# Mutating a minibinder against adenylyl-sulfate kinase

The starting design was a 63-residue, three-helix minibinder against adenylyl-sulfate kinase from Gammaproteobacteria. Every structure and outcome here was computed, and none was measured.

Target: MNPVTEGRIDPPRVIYITGIDGSGKSTVSEHLAARLREAGYEVDILWLRFNHVISKPLLGLCRVLGLTRYEVRDGIRVGYHDFYRSKIVSWLFIFSQYLDALRVRYLKLGPRLAGDGKVIILDRYVYDILIDVMTDTRINDLHRGRVGRAFKRLLPQGVVTILVNRDLERVLEVRPEGRVDDNFLRRYEFYKELAEDPSVNTIHNDSSLDSLLDAAEYVAGIRQ

Starting design: GKEEEFKEKAKKMYDLEDTGGSLEDAIEIIKLYYELDEIAKDSDVLKEAMEYIYYGIYYDFKF

In silico complex, binder last:
Amino acid sequence: MNPVTEGRIDPPRVIYITGIDGSGKSTVSEHLAARLREAGYEVDILWLRFNHVISKPLLGLCRVLGLTRYEVRDGIRVGYHDFYRSKIVSWLFIFSQYLDALRVRYLKLGPRLAGDGKVIILDRYVYDILIDVMTDTRINDLHRGRVGRAFKRLLPQGVVTILVNRDLERVLEVRPEGRVDDNFLRRYEFYKELAEDPSVNTIHNDSSLDSLLDAAEYVAGIRQ
Amino acid sequence: GKEEEFKEKAKKMYDLEDTGGSLEDAIEIIKLYYELDEIAKDSDVLKEAMEYIYYGIYYDFKF
């Protein structure tokens, strides 16, 4: 038997970390990046939270159209994109989000995939975009049809998708605005549904930090 | 620095959302979205703050 496992890891080229805000995504991504760098890999973390370039004019124009509003609840200002009130705006939003995802896939992610020896860690990509879109348009089955398939085709080949799951009450301790934001609960339920997808590797942040990080390492191919 | 510039522009955006409704206000909000993205692009703390901006949630930025 050749003892070839010690010091060897075989990570995927792309690790996609998803989950609701407050689940522990940043902790997982920073840990995996550190472990991969210790093993000699170059690691890029792509923070894709702000990929609303093509969508920004629509967001601003919805102010004039009366499709944005805010409420103050318990001293917390909560904004809403009521796109579901207009089928035209809903589908413009879906289309613009898809164009922004295409831009990200080919202008940000693509060049990094061409680099040798790099591992890329993604935050907030196609599943997160779909969940935001379903939340704001209230078209709750977009992910099951042609739109969902179009977004999923933007996943790079060989991606390992990790969903960080956490009990709702623990999430709300870190993100208390979620107690007054009706859309936060919608997003939480969509992420729970995502955990049922066999292409998604769910890890749980409901016990020790060490157990969370060990599970992440196992899924990412860093731990045997 | 960049954090103070971010806070000032975020406050301006919230003020426009509270009082505005004109096309000129919408144009300024669009400009502020792009400016905030540029300020935040190299800062993990500011990238996290942009989520609050996108959702319109007031957050006392503690950076």
């Amino acid at each position: 038997m050749n003892p070839v496992t010690e010091g060897r890891i075989d990570p995927p080229r792309v690790i996609y970390i998803t989950g609701i805000d407050g689940s522990g995504k940043s902790t997982v991504s920073e840990h995996l990046a550190a472990r991969l760098r210790e093993a000699g890999y170059e690691v890029d973390i792509l923070w894709l939270r702000f990929n609303h370039v093509i969508s920004k004019p629509l967001l601003g124009l919805c102010r004039v159209l009366g499709l944005t509003r805010y409420e103050v609840r318990d001293g917390i200002r909560v904004g809403y994109h009521d796109f579901y009130r207009s089928k035209i705006v809903s589908w413009l939003f879906i289309f613009s989000q898809y164009l922004d995802a295409l831009r990200v896939r080919y202008l940000k992610l693509g060049p990094r995939l061409a680099g040798d020896g790099k591992v890329i860690i993604l935050d907030r990509y196609v599943y997160d975009i779909l969940i935001d879109v379903m939340t704001d348009t209230r078209i709750n089955d977009l992910h099951r049809g042609r739109v969902g398939r179009a977004f999923k085709r933007l996943l790079p080949q060989g991606v390992v998708t990790i969903l960080v799951n956490r009990d709702l009450e623990r999430v709300l301790e870190v993100r208390p605005e979620g107690r007054v934001d009706d859309n936060f609960l919608r997003r939480y339920e969509f992420y729970k549904e995502l955990a049922e997808d066999p292409s998604v590797n769910t890890i749980h942040n409901d016990s020790s930090l060490d157990s969370l990080l060990d599970a992440a390492e196992y899924v990412a191919g860093i731990r045997q | 620095g960049k954090e103070e510039e971010f806070k000032e522009k975020a406050k301006k955006m919230y003020d426009l959302e509270d009082t505005g409704g004109s096309l000129e206000d919408a144009i300024e909000i669009i400009k502020l979205y792009y400016e905030l993205d540029e300020i935040a692009k190299d800062s993990d703390v500011l990238k996290e703050a942009m989520e609050y901006i996108y959702y319109g949630i007031y957050y006392d930025f503690k950076f």

Binder helix 1 placed E17 and D18 against target R77. Helix 2 lay along the target helix bearing K56, P57 and G60. Helix 3 met target W47, F50, H52 and H81, and the following loop ran beside target R77. Each round mutated the working design, the best so far, and was compared with it.

## Helix 3, its loop and helix 1

In round 1, Y54H was expected to reduce affinity. The helix 3 tyrosine had packed against target H52 and H81, and the variant could not be placed reliably. Histidine's smaller ring may have filled that space poorly.

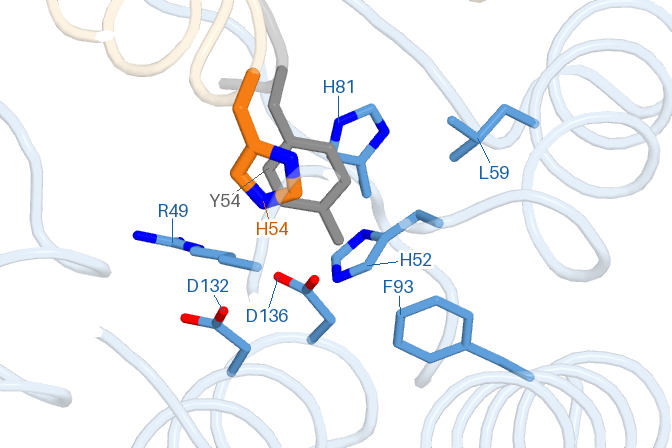
Y54H near target H52, L59 and H81, with the old side chain gray, the new one orange and target residues blue. Here and below, any dashes link polar atoms that lie close in one sampled model; only those that persist from model to model count as bonds in the text.

Round 2 tried Y52H, which left predicted affinity about level and was not kept. This helix 3 tyrosine had only grazed target R175 and E177, and histidine made no lasting contact, so there was probably little to lose.

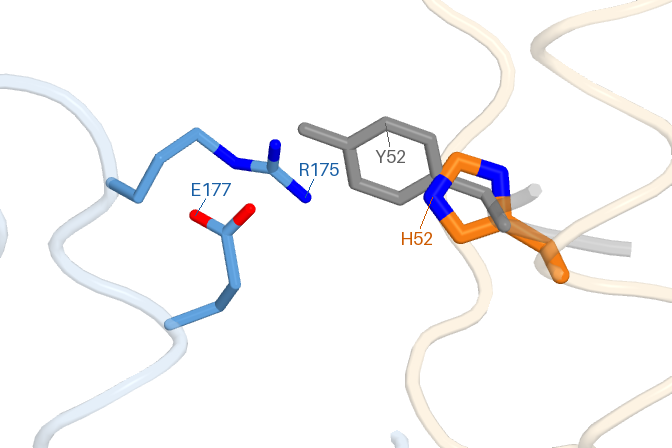
Y52H beside target R175 and E177.

G56Q, in round 3, was expected to weaken binding. The loop glycine had hydrogen-bonded through its backbone to target R77, whereas the variant had no dependable pose. A side chain may have crowded the contact or disfavored a backbone shape open to glycine.

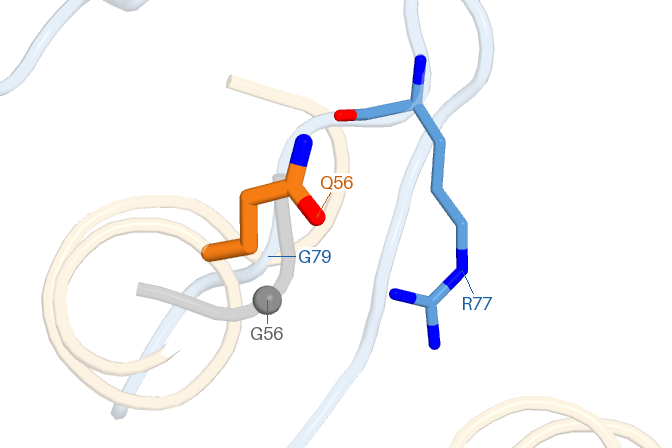
G56Q laid onto the earlier pose, near target R77 and G79.

Round 4 paired D18P+E51H, with essentially no expected change in affinity, and neither was retained. Proline in helix 1 packed on target R77 but gave up aspartate's salt bridge to it and its contacts with target Y70. In helix 3, histidine replaced a like-charge approach to target D21 with a hydrogen bond and packed on target F50. Gains and losses may have cancelled.

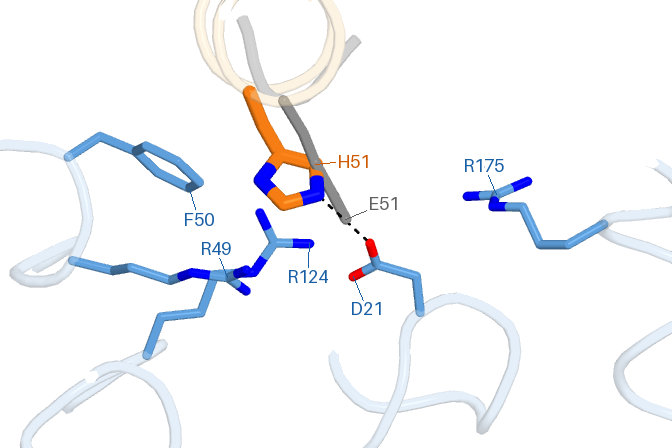
E51H among target D21, R49 and F50.

## Helix 2 and the surrounding contacts

Y33W was expected to enhance affinity in round 5 and entered the working design. Tyrosine in helix 2 had packed on target K56, and tryptophan reached L59 as well. Its broader ring plausibly covered more of the nonpolar surface offered by the leucine and the lysine's carbon chain. Binder Y54 also gained a hydrogen bond to target D136.

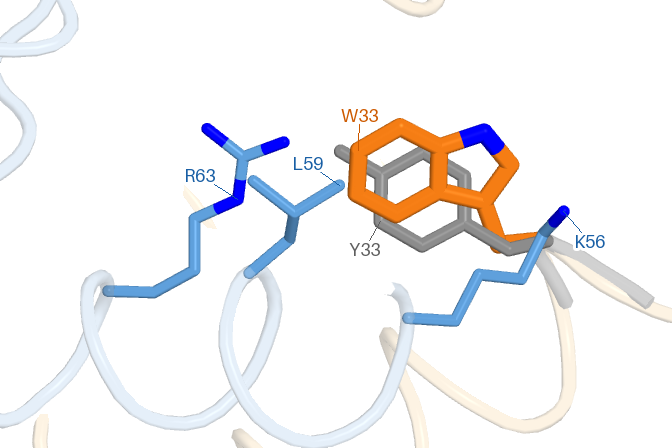
Y33W against target K56, L59 and R63.

Round 6, K47Y+I57F, made no appreciable difference to predicted affinity and was set aside. Tyrosine in helix 3 packed on target W47, as lysine had. Phenylalanine in the loop kept isoleucine's contact with target E177 and added V78, without evident net benefit.

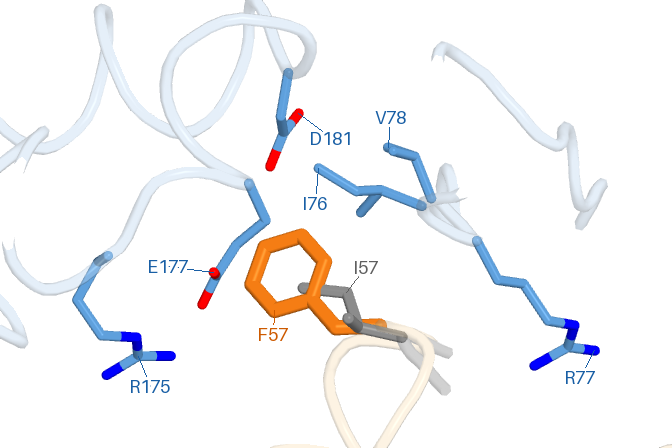
I57F near target V78 and E177.

With G56L in round 7, affinity was expected to fall sharply. The complex again lacked a reliable pose, leaving the backbone bond to target R77 unconfirmed. Both polar and nonpolar replacements had now fared poorly, suggesting a need for glycine's size or flexibility.

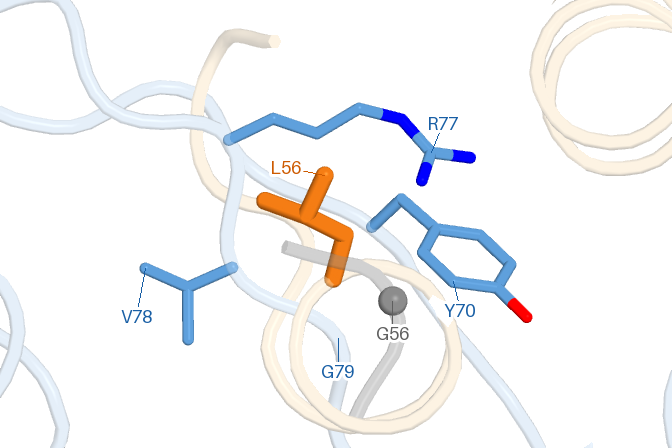
G56L laid onto the earlier pose, near target Y70, R77 and G79.

Round 8's Y54L was expected to reduce affinity greatly. In the working design, the tyrosine packed among target F50, H52, L59 and H81, and hydrogen-bonded to D136 and, through its backbone, to H81. Leucine gave no trustworthy pose. Taken with the histidine result, this suggested that neither a small ring nor hydrophobicity alone could replace a large aromatic.

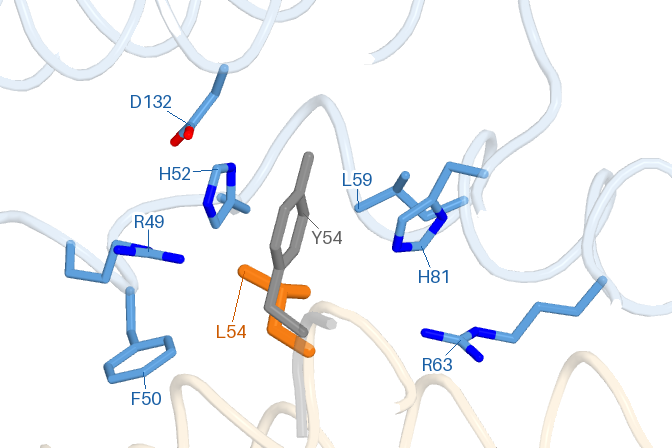
Y54L among target F50, H52, L59 and H81.

## The rim around target R63 and V64

In round 9, E17Q had a roughly neutral expected effect and was not adopted. Glutamine in helix 1 exchanged the salt bridge to target R77 for a hydrogen bond, still packed on Y70 and made a backbone bond to R63, so the charge appeared dispensable. The bond from binder Y54 to target D136 disappeared, hinting that it too was optional.

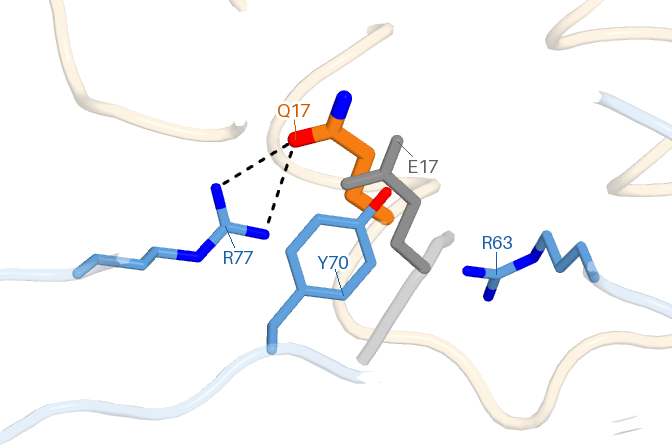
E17Q beside target R63, Y70 and R77.

An expected gain in affinity followed G21R in round 10, and the mutation was carried forward. In the loop between helices 1 and 2, arginine merely brushed target V64, as glycine had. Binder I53 and Y54 gained backbone hydrogen bonds to target R63, while binder E51 lost a salt bridge to target R49. Any benefit seemed indirect, since the arginine's own contacts did not explain it.

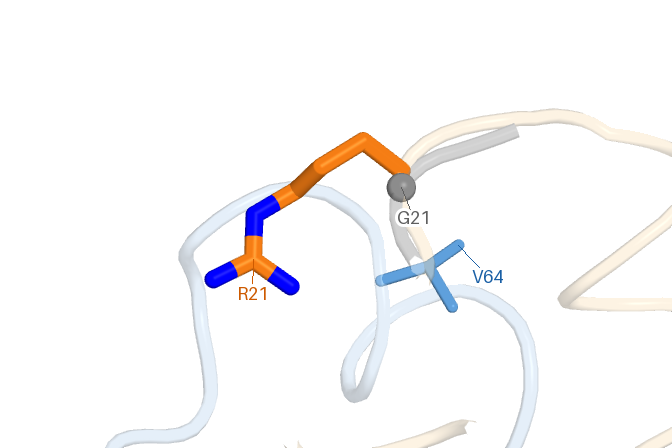
G21R near target V64.

## Helix 3 and the flanking loops

Round 11 introduced D44N, which was expected to reduce affinity. Neither residue at this helix 3 position held a steady target contact, and binder E51 regained its salt bridge to target R49. The contacts left the decline unexplained.

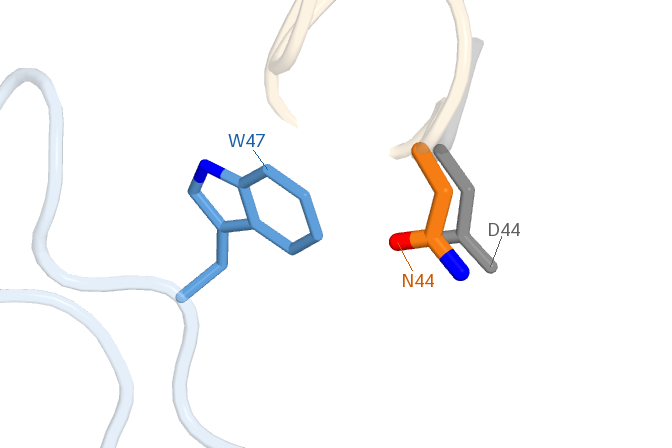
D44N with target W47.

M13Q+K47R, in round 12, brought a large expected loss of affinity. Methionine in helix 1 had lightly touched target R63, and lysine had packed on target W47. With no credible pose for the variant, the loss could not be assigned to either mutation.

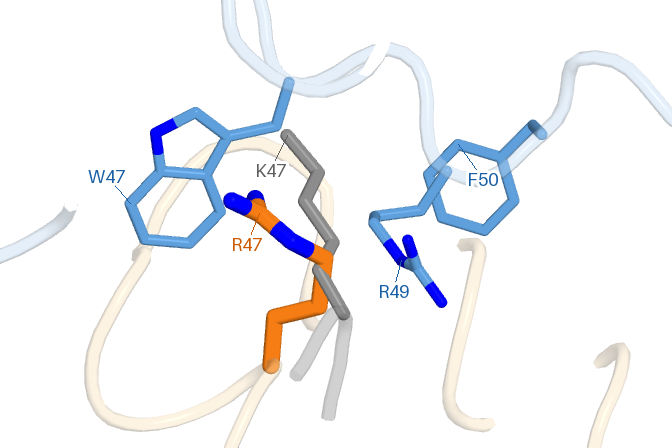
K47R laid onto the earlier pose, near target W47, R49 and F50.

In round 13, E17M+Y55K was expected to reduce affinity severely. Methionine forfeited salt bridges to target R63 and R77. Lysine in helix 3 kept the backbone bond to target G79 but lost tyrosine's hydrogen bond to D132 and packing on R187. It packed on target F50 and paired with target D21, yet sat near the like-charged R49. Repulsion and lost contacts could both have contributed, and neither mutation was tested alone.

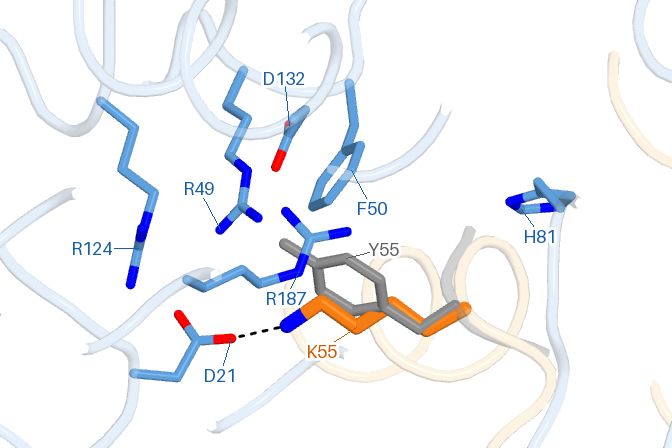
Y55K among target D21, R49, D132 and R187.

Round 14 combined D25N+K47Y, which was expected to enhance affinity, and both joined the working design. In helix 2, asparagine lost aspartate's faint contact with target V64. Tyrosine packed on target W47 and R49 and hydrogen-bonded to both backbones, where lysine had only packed on W47. Binder R21 also engaged target V64 more closely. The tyrosine's contacts offered a plausible explanation, but K47Y had been part of a neutral pair in round 6 and could not take sole credit.

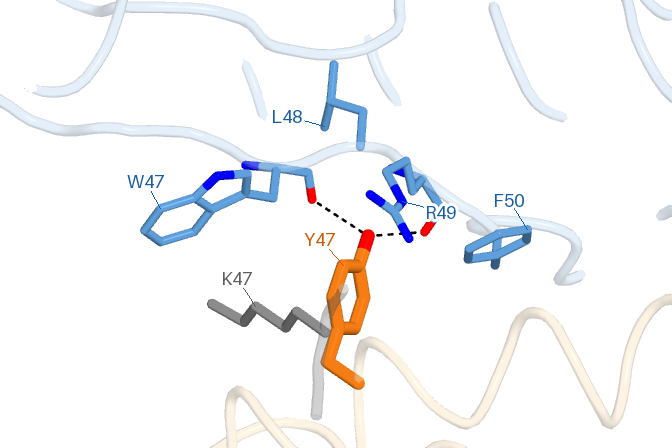
K47Y beside target W47, R49 and F50.

For T19S+D44N in round 15, the expectation was enhanced affinity, and the pair was kept. Neither position, in helices 1 and 3 respectively, touched the target steadily before or after. Binder E51 no longer sat near the like-charged target D21, although binder Y47 lost packing on target W47 and binder R21 lost its bond to the backbone of target V64. The cause remained unclear, especially as D44N alone had been unfavorable in an earlier background.

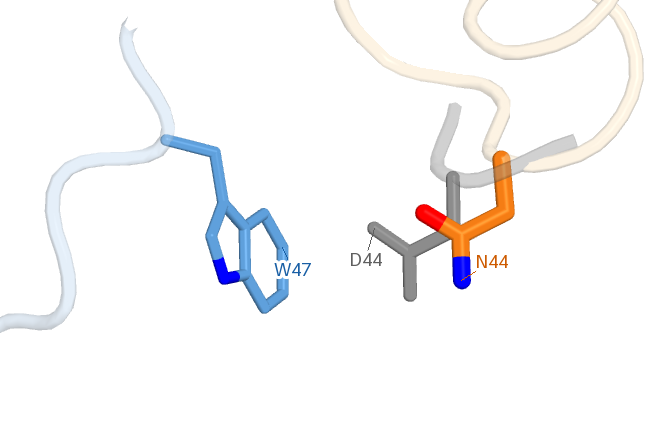
D44N with target W47.

Round 16 tested V45K+I57T, and affinity was expected to drop. Position 45 in helix 3 made no steady contact with either side chain. Isoleucine had packed on target Y70 and R77, whereas threonine packed on V78 and hydrogen-bonded to the G79 backbone. The pose shifted: binder E17 and D18 gained salt bridges to target R77, but binder A26 and W33 lost packing on target L61 and G60, respectively. Lost packing may have outweighed the new polar contacts.

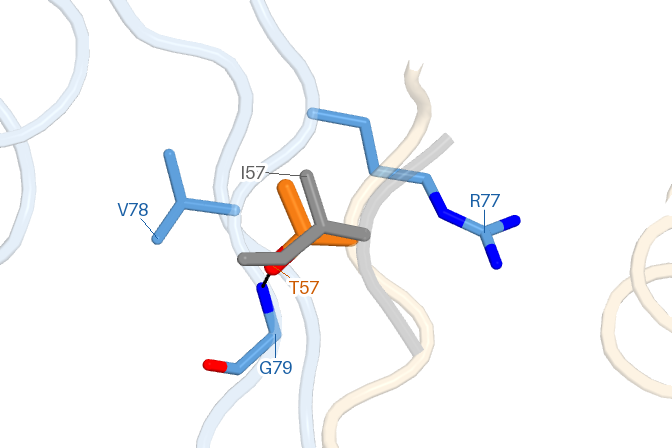
I57T near target R77, V78 and G79, with the old binder laid onto the new pose.

## The whole interface

The best design was that of round 15, carrying T19S+G21R+D25N+Y33W+D44N+K47Y. Its modelled interface was confident, and it was expected to have much higher affinity than the start.

Final design: GKEEEFKEKAKKMYDLEDSGRSLENAIEIIKLWYELDEIAKDSNVLYEAMEYIYYGIYYDFKF

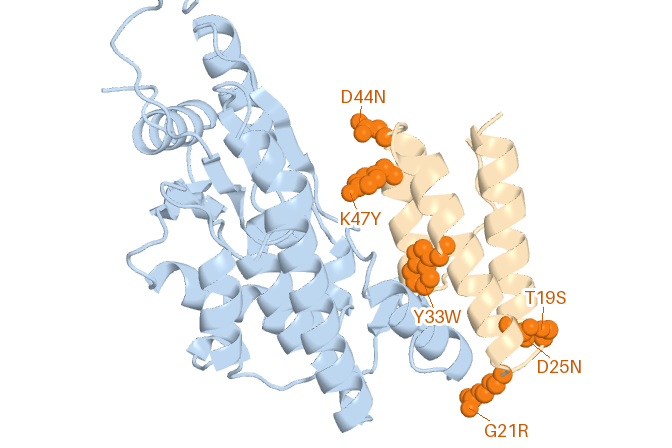
The final complex, with the target pale blue, the binder pale orange and side chains that differ from the start as orange spheres.

The predictions favored a broad aromatic at binder position 33, where tryptophan covered target K56, L59, G60 and R63. Binder A26, I30 and Y34 extended the packing, and D37 paired with target K56, though these went untested. They also favored tyrosine at binder position 54, among target F50, H52, L59 and H81, glycine at 56, and arginine over glycine at 21.

Support was less direct for binder Y47 against the target's W47–F50 backbone, Y55 along target G79–H81 and a hydrophobic residue at 57, because these were changed only in pairs. Binder position 17 tolerated either glutamate or glutamine. The predictions argued against shrinking binder Y54 or adding a side chain at G56 and, more tentatively, against placing lysine near target R49 or trading helix 2 packing for salt bridges.